# Side-chain substitutions in a minibinder against CGI121

## The starting interface

The starting design was a 64-residue helical minibinder, modelled against the helices and an N-terminal loop of CGI121, a subunit of the EKC/KEOPS complex from leotiomyceta. All structures and effects reported here are predictions from a structural model, plausible but not verified by measurement.

Target sequence: MSTLETIALPHLPQHHLCVGLFKDVKNAAFLRQQLLAGNADFEYAFLDASVVISRMQFLAASFRGINDYASNRMKSHNVHSEIVFSFSPNNNIAESFRRFGISDTTQNVLAIKVLSPEMTAESVSQHLLQNIEGEPVDVSDANFAEVADQARLRKIYKLNVQTKKNAATVSKASEFKELETSILGVMALKGS

Starting binder sequence: SLKEILKDILKSSDDPKEKVKKLLKIYLETEDDEENIIIVFFLFFIRNGDNPEDYVKNFIDTLD

Computed backbone of the complex, before any changes:
């Protein structure tokens, strides 16, 4: 059975992530209700995995959110909401949560927790496994590709629709790297 | 080395948008996962608007 992943951030040794990818989630409405109620036990970044294409995308958003939190530059209420906001191509906070956050009907969920010194990855992992009614899978690019909606991603990030002519001359791996790089660029230039 | 490349980009007279474009070109060509993570984090340091140059230099120093 896959376990959640703990990720050390290269220049932020005090800030580890606990990350889980859950498929076929049955209780997104419950998770969303906990966020809306302000339940501190459920302070997570819950992303709709259909708009996440890779590990690097969520690491970029996580790094930006933590960096803005640590530098007192947050636009939202906490580090986890800041991570969700950091996925967005623009500075509209409400739109960011509509596009990247979970809805009542979200079926595939990426959960991210920034670990504080008094938390353990084990306690966070157990809480997520107990409260998300879905199948935990490896946090891998292959599993993201399985659940991602590339057409929706291209629309959200305002990227070109891949034509047959371009697709015929570009390998699948190169096409993925170019899409990922384009998304990372749009995220980095946010609010230009 | 990546550290030297990042230092050169930081020292250049390019504006932040051009520095981001240079980093993205390097990202496209790099297959090393650890180097890719560093490039991505550096993108956000460079593009972080009013962020002081000292902050970015401190990040580069952690690459040792």
């Amino acid at each position: 059975m896959s376990t959640l992943e703990t990720i050390a951030l290269p220049h932020l040794p005090q800030h580890h992530l606990c990350v889980g990818l859950f498929k076929d989630v049955k209780n997104a409405a419950f998770l969303r209700q906990q966020l809306l109620a302000g339940n501190a036990d459920f302070e997570y970044a819950f992303l709709d995995a259909s708009v996440v294409i890779s590990r690097m995308q969520f690491l970029a958003a996580s790094f930006r959110g933590i960096n803005d939190y640590a530098s007192n530059r947050m636009k939202s209420h906490n580090v986890h909401s800041e991570i969700v906001f950091s996925f967005s191509p623009n500075n509209n906070i409400a739109e960011s949560f509509r596009r990247f956050g979970i809805s009542d009907t979200t079926q595939n969920v990426l959960a991210i927790k920034v670990l504080s010194p008094e938390m353990t990855a084990e306690s966070v992992s157990q809480h997520l496994l107990q409260n998300i009614e879905g199948e935990p899978v490896d946090v891998s690019d292959a599993n993201f590709a399985e659940v991602a909606d590339q057409a929706r991603l291209r629309k959200i990030y305002k990227l070109n629709v891949q034509t047959k002519k371009n697709a015929a001359t570009v390998s699948k791996a190169s096409e993925f790297k170019e899409l990922e790089t384009s998304i990372l660029g749009v995220m980095a230039l946010k609010g230009s | 080395s990546l550290k030297e490349i990042l230092k050169d980009i930081l020292k250049s007279s390019d504006d932040p948008k051009e520095k981001v474009k240079k980093l993205l070109k390097i990202y496209l060509e790099t297959e090393d996962d650890e180097e890719n993570i560093i490039i991505v984090f550096f993108l956000f340091f460079i593009r972080n608007g009013d962020n002081p140059e000292d902050y970015v230099k401190n990040f580069i120093d952690t690459l040792d």

Binder helix 2 laid Lys17, Val20, Leu24, Tyr27 and Leu28 along the target's C-terminal helix, from Lys177 to Leu189. Binder helix 3 set Ile37, Val40, Phe41, Phe44 and Phe45 against a largely nonpolar target surface that included Pro10, Met56, Ala60 and Phe63. The following loop and helix 4 added contacts with polar target residues. Each mutant was made from, and compared with, the best binder so far, called the working design.

## The faces of helices 2 and 3

F41Q, in helix 3, was predicted to be neutral and was not kept. Glutamine still met target Pro10 and Phe63 but lost Leu9. Binder Ile37 and Val40 took over from Phe44 and Phe45 against target Phe63, which may have compensated for the missing ring.

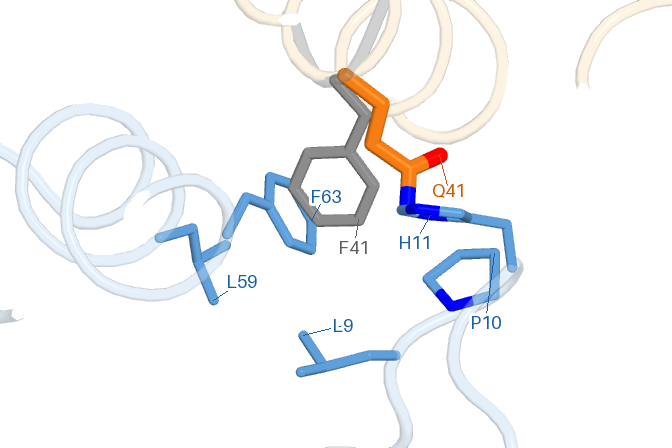
F41Q, with the old side chain in gray, the new in orange, and target residues including Leu9, Pro10 and Phe63 in blue. Throughout, dashed lines are the polar contacts of just the one model drawn; the discussion ignores those that don't recur across predictions.

V20W, in helix 2, was predicted to impair binding severely. Tryptophan retained valine's contact with target Leu189 and added a hydrogen bond to the backbone of Gly185, while binder Lys17 lost Leu189. The indole was probably too bulky for the space between the helices, a cost the hydrogen bond could not repay.

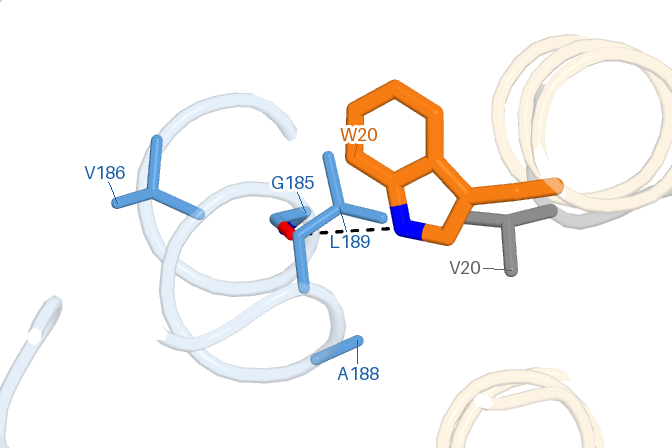
V20W beside target Gly185, Val186, Ala188 and Leu189.

V20T left predicted binding about the same, and valine stayed. Threonine preserved the contact with target Leu189, although binder Lys17 again lost it. Because threonine is polar but shaped like valine, size appeared to matter more here than strict hydrophobicity.

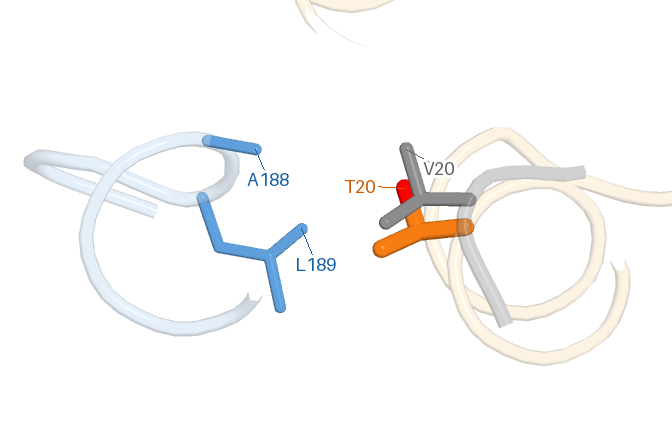
V20T with target Ala188 and Leu189.

With Y27V+L28F, further along helix 2, the modelled interface deteriorated. Tyrosine had lain against target Met56, Lys177, Thr181 and Leu184 and hydrogen-bonded to Glu180, whereas valine kept only the backbone hydrogen bond to Lys177. Phenylalanine lost leucine's contact with target Thr181. Removal of the tyrosine was the likelier cause, though neither substitution was tested alone.

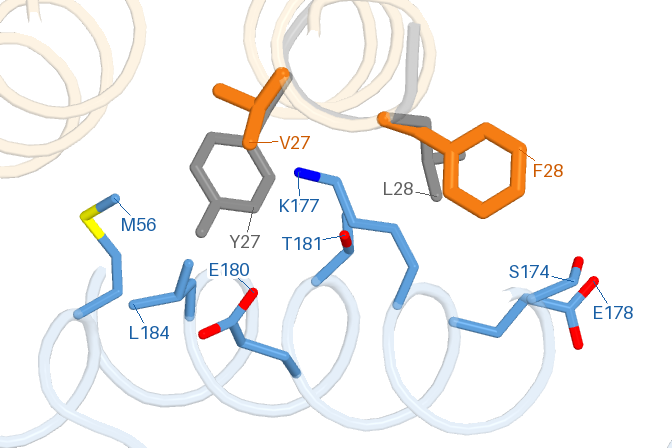
Y27V+L28F among target Met56, Lys177, Glu178, Glu180, Thr181 and Leu184.

N36L, in helix 3, was computed to be neutral and was set aside. Both side chains only grazed target Met56 and Lys177, so the more hydrophobic leucine presumably found little surface to bury.

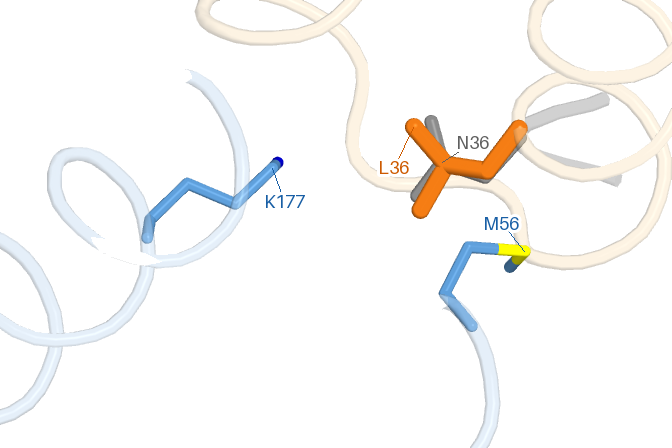
N36L near target Met56 and Lys177.

The K17L+L43S mutant was predicted to bind more weakly. Leucine kept lysine's contact with target Leu189, and position 43 remained at the fringe of target Ala188, so the direct contacts did not explain the result. Binder Leu24 and Val40 lost target Gly185 and Ala60, respectively, suggesting that the helices sat less snugly.

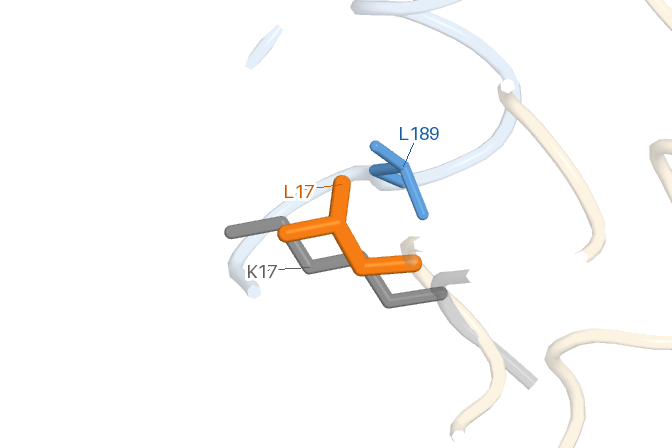
K17L beside target Leu189.

V40I, in the middle of helix 3, was computed to be unfavorable. Both residues rested against target Met56, Ala60 and Leu184, and no lost contact accounted for the difference. The site may simply have lacked room for an extra carbon.

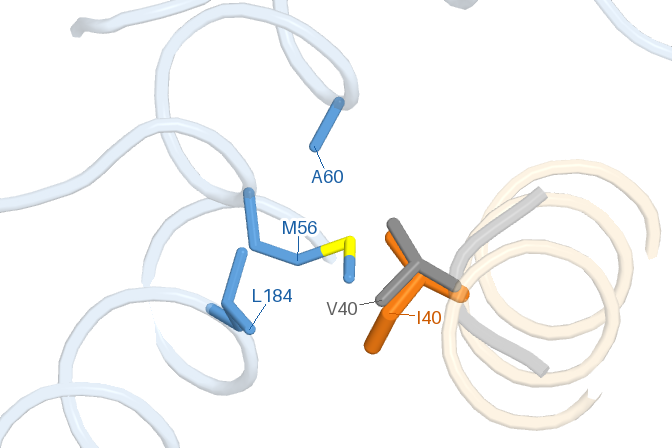
V40I with target Met56, Ala60 and Leu184.

D33N+L43F, also in helix 3, was predicted to be deleterious. Position 33 lost its charge but stayed marginal to target Met56. Phenylalanine engaged target Ala188 more fully than leucine had, while binder Phe44 lost target Met187 and binder Arg47 lost target Ala188. The ring may have displaced its neighbors, although an effect of D33N could not be excluded.

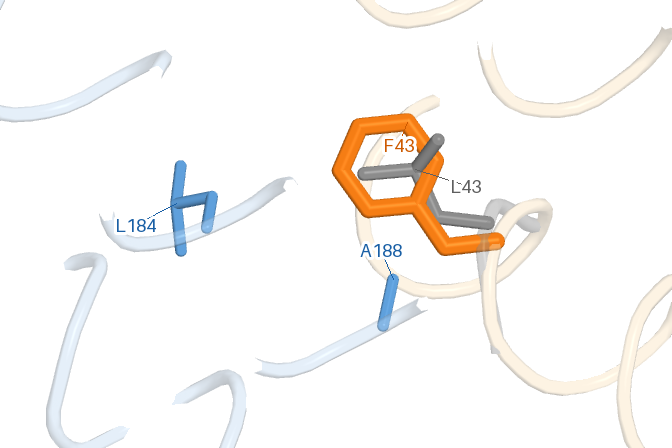
L43F beside target Leu184 and Ala188.

F45H+Y55V made little difference to predicted binding, so the starting sequence remained the working design. Histidine gave up most of phenylalanine's contact with target Phe63, and valine, in helix 4, lost tyrosine's hydrogen bond to target Asn67. New hydrogen bonds from binder Arg47 and Thr62 to the target's Leu189 backbone and His11 may have offset these losses.

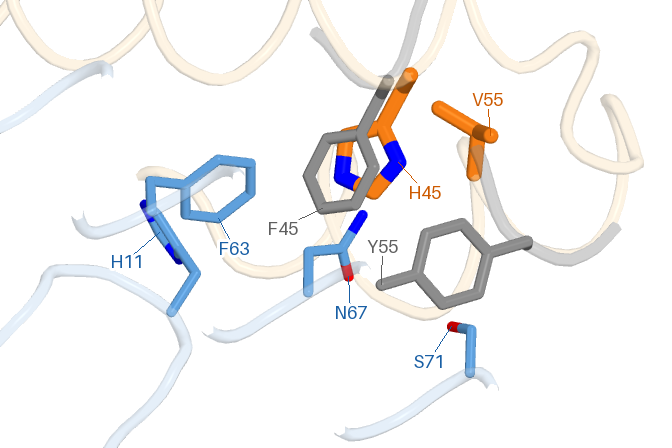
F45H+Y55V with target His11, Phe63, Asn67 and Ser71.

L28E+F44M was predicted to improve binding and became the working design. Methionine reached the same target residues as phenylalanine: Ala60, Phe63, Arg64, Met187 and Ala188. Glutamate kept target Thr181 but lost leucine's contacts with Lys177 and Glu178, and the binder's backbone hydrogen bonds to target Lys177 disappeared. A flexible methionine may have fitted the pocket better than a rigid ring, but the contacts did not explain the gain, and neither substitution could be credited alone.

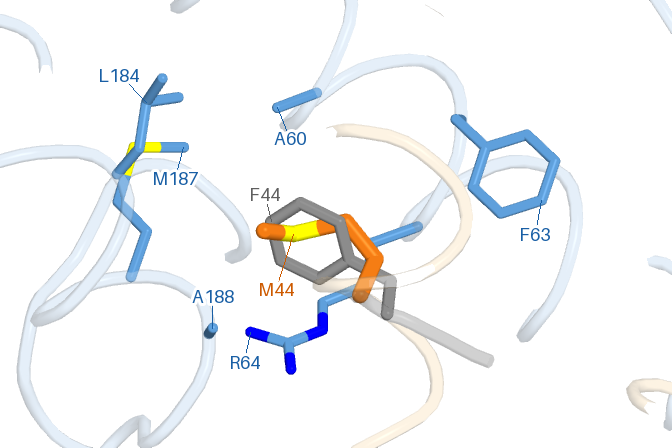
F44M among target Ala60, Phe63, Arg64, Met187 and Ala188.

On this background, E28M was predicted to be neutral, and glutamate was retained. Methionine regained target Lys177 and Glu178 while keeping Thr181, which suggested that extra packing at this end of helix 2 counted for little.

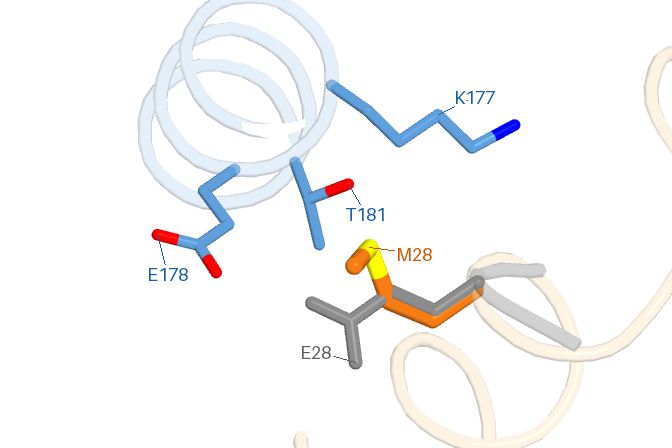
E28M with target Lys177, Glu178 and Thr181.

## Helix 3, the following loop and helix 4

R47Q, in the loop, left the modelled interface about as favorable as before and was not adopted. In the working design, arginine formed a salt bridge with target Asp68 but lay near the positive charge of Arg64. Glutamine instead touched target Leu189 and hydrogen-bonded to Ser192 and the backbone of Lys190, apparently an even exchange.

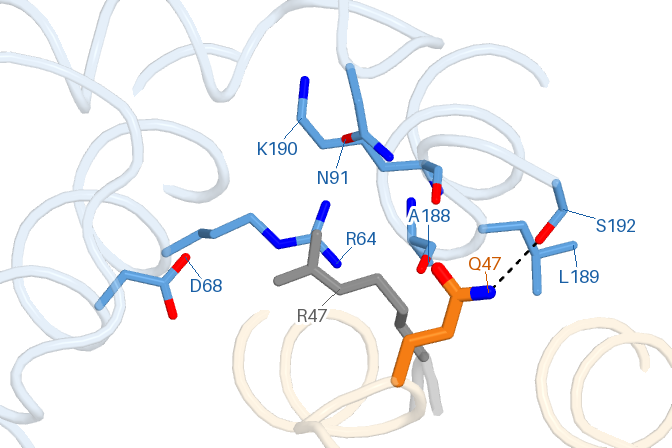
R47Q with target Arg64, Asp68, Leu189, Lys190 and Ser192.

I37P+T62V was predicted to impair binding. Isoleucine had spanned target Pro10 and Met56, whereas proline reached only Met56, and valine lost threonine's faint contact with target His11. Proline lacks a backbone hydrogen-bond donor and may have distorted helix 3, though its effect was not isolated.

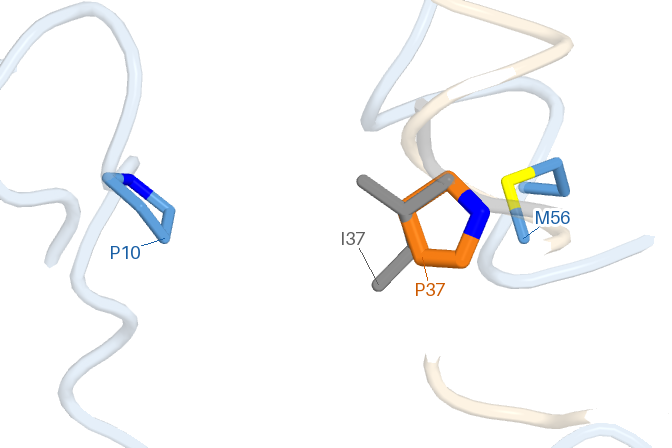
I37P beside target Pro10 and Met56.

The Y55E mutant was predicted to bind more tightly and was carried forward. In the preceding working design, this helix 4 tyrosine had only skimmed target Arg73. Glutamate formed a salt bridge with that arginine and a hydrogen bond to target Ser71, making charge complementarity the probable source of the gain.

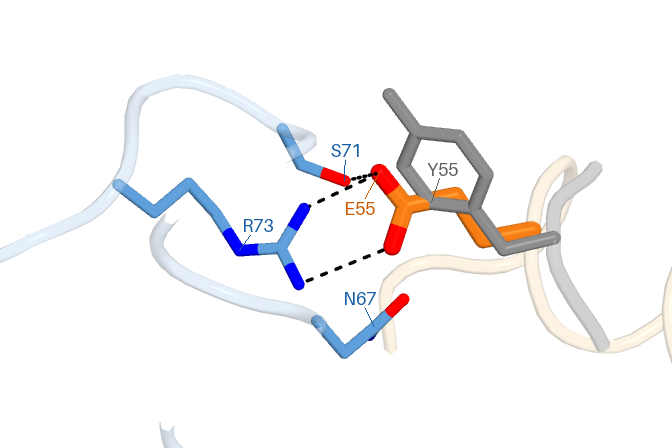
Y55E with target Asn67, Ser71 and Arg73.

R47K was computed to be neutral, and arginine stayed. Lysine lay loosely by target Ala188 and Lys190, giving up the salt bridge to Asp68 but also moving clear of Arg64 and Arg73. The lost attraction and the relieved repulsion may have cancelled.

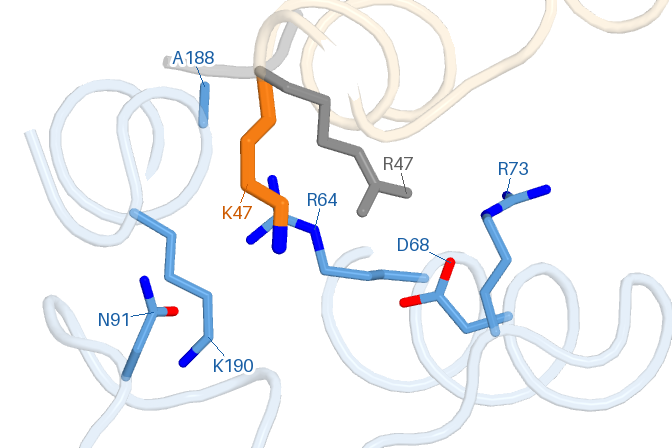
R47K with target Arg64, Asp68, Arg73, Ala188 and Lys190.

F41L had no appreciable effect on predicted binding and was not kept. Leucine maintained the contacts with target Pro10 and Phe63 but fell short of Leu59. Together with the earlier glutamine mutant, this implied that position 41 did not need an aromatic ring.

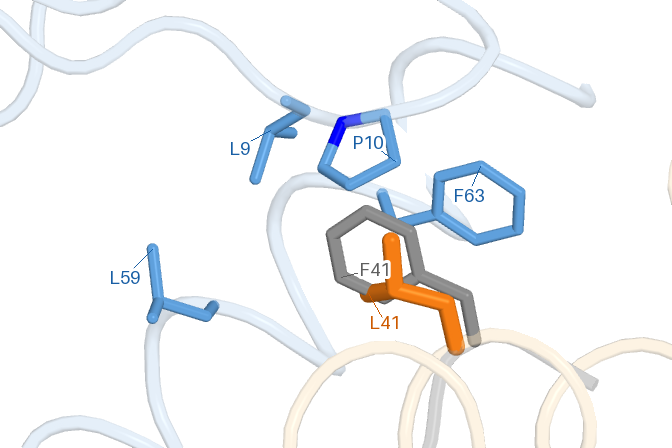
F41L among target Leu9, Pro10, Leu59 and Phe63.

I38W+F45L, in helix 3, was predicted to be neutral and left the working design unchanged. Tryptophan lay against target Pro10 and His11, where isoleucine had scarcely reached His11. Leucine kept target Phe63 but lost phenylalanine's contact with Asn67. The two effects may have balanced, or both may have been small.

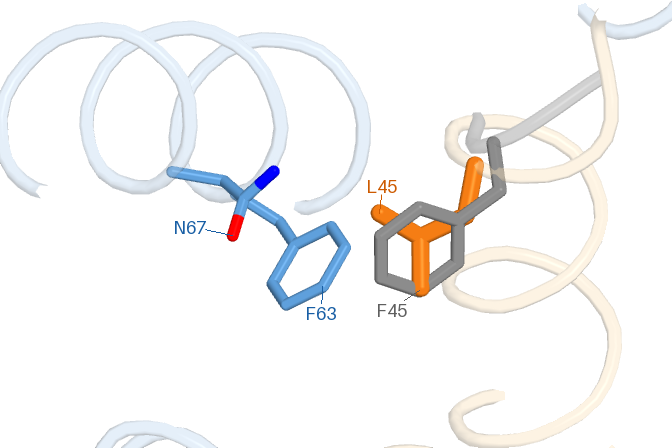
F45L beside target Phe63 and Asn67.

## The interface as a whole

The best design carried L28E+F44M+Y55E. It was predicted to bind more tightly than the starting design, and its interface was modelled with confidence.

Final binder sequence: SLKEILKDILKSSDDPKEKVKKLLKIYEETEDDEENIIIVFFLMFIRNGDNPEDEVKNFIDTLD

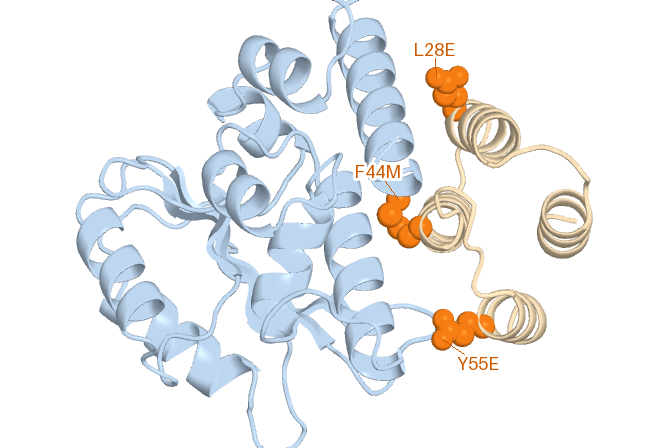
The final complex, with the target in pale blue, the binder in pale orange and the side chains of L28E+F44M+Y55E as orange spheres.

The predictions favored a closely fitted nonpolar center with complementary polar groups around it. On the binder, this meant a small branched side chain at position 20, valine at 40, and tyrosine at 27 to cover target Met56 and Leu184 and hydrogen-bond to Glu180. Binder Ile37, Leu43 and Met44 completed the center, with methionine favored in combination with Glu28. At binder position 55, the predictions favored an acidic side chain facing target Ser71 and Arg73. Binder positions 28, 36, 41 and 47 tolerated alternatives, as did 38 and 45 in paired substitutions.

The predictions argued against added bulk at binder positions 20 and 40. Less certainly, because the evidence came from pairs, they also disfavored shortening Tyr27, placing proline at 37, and exchanging Leu43 for a small polar or large aromatic residue.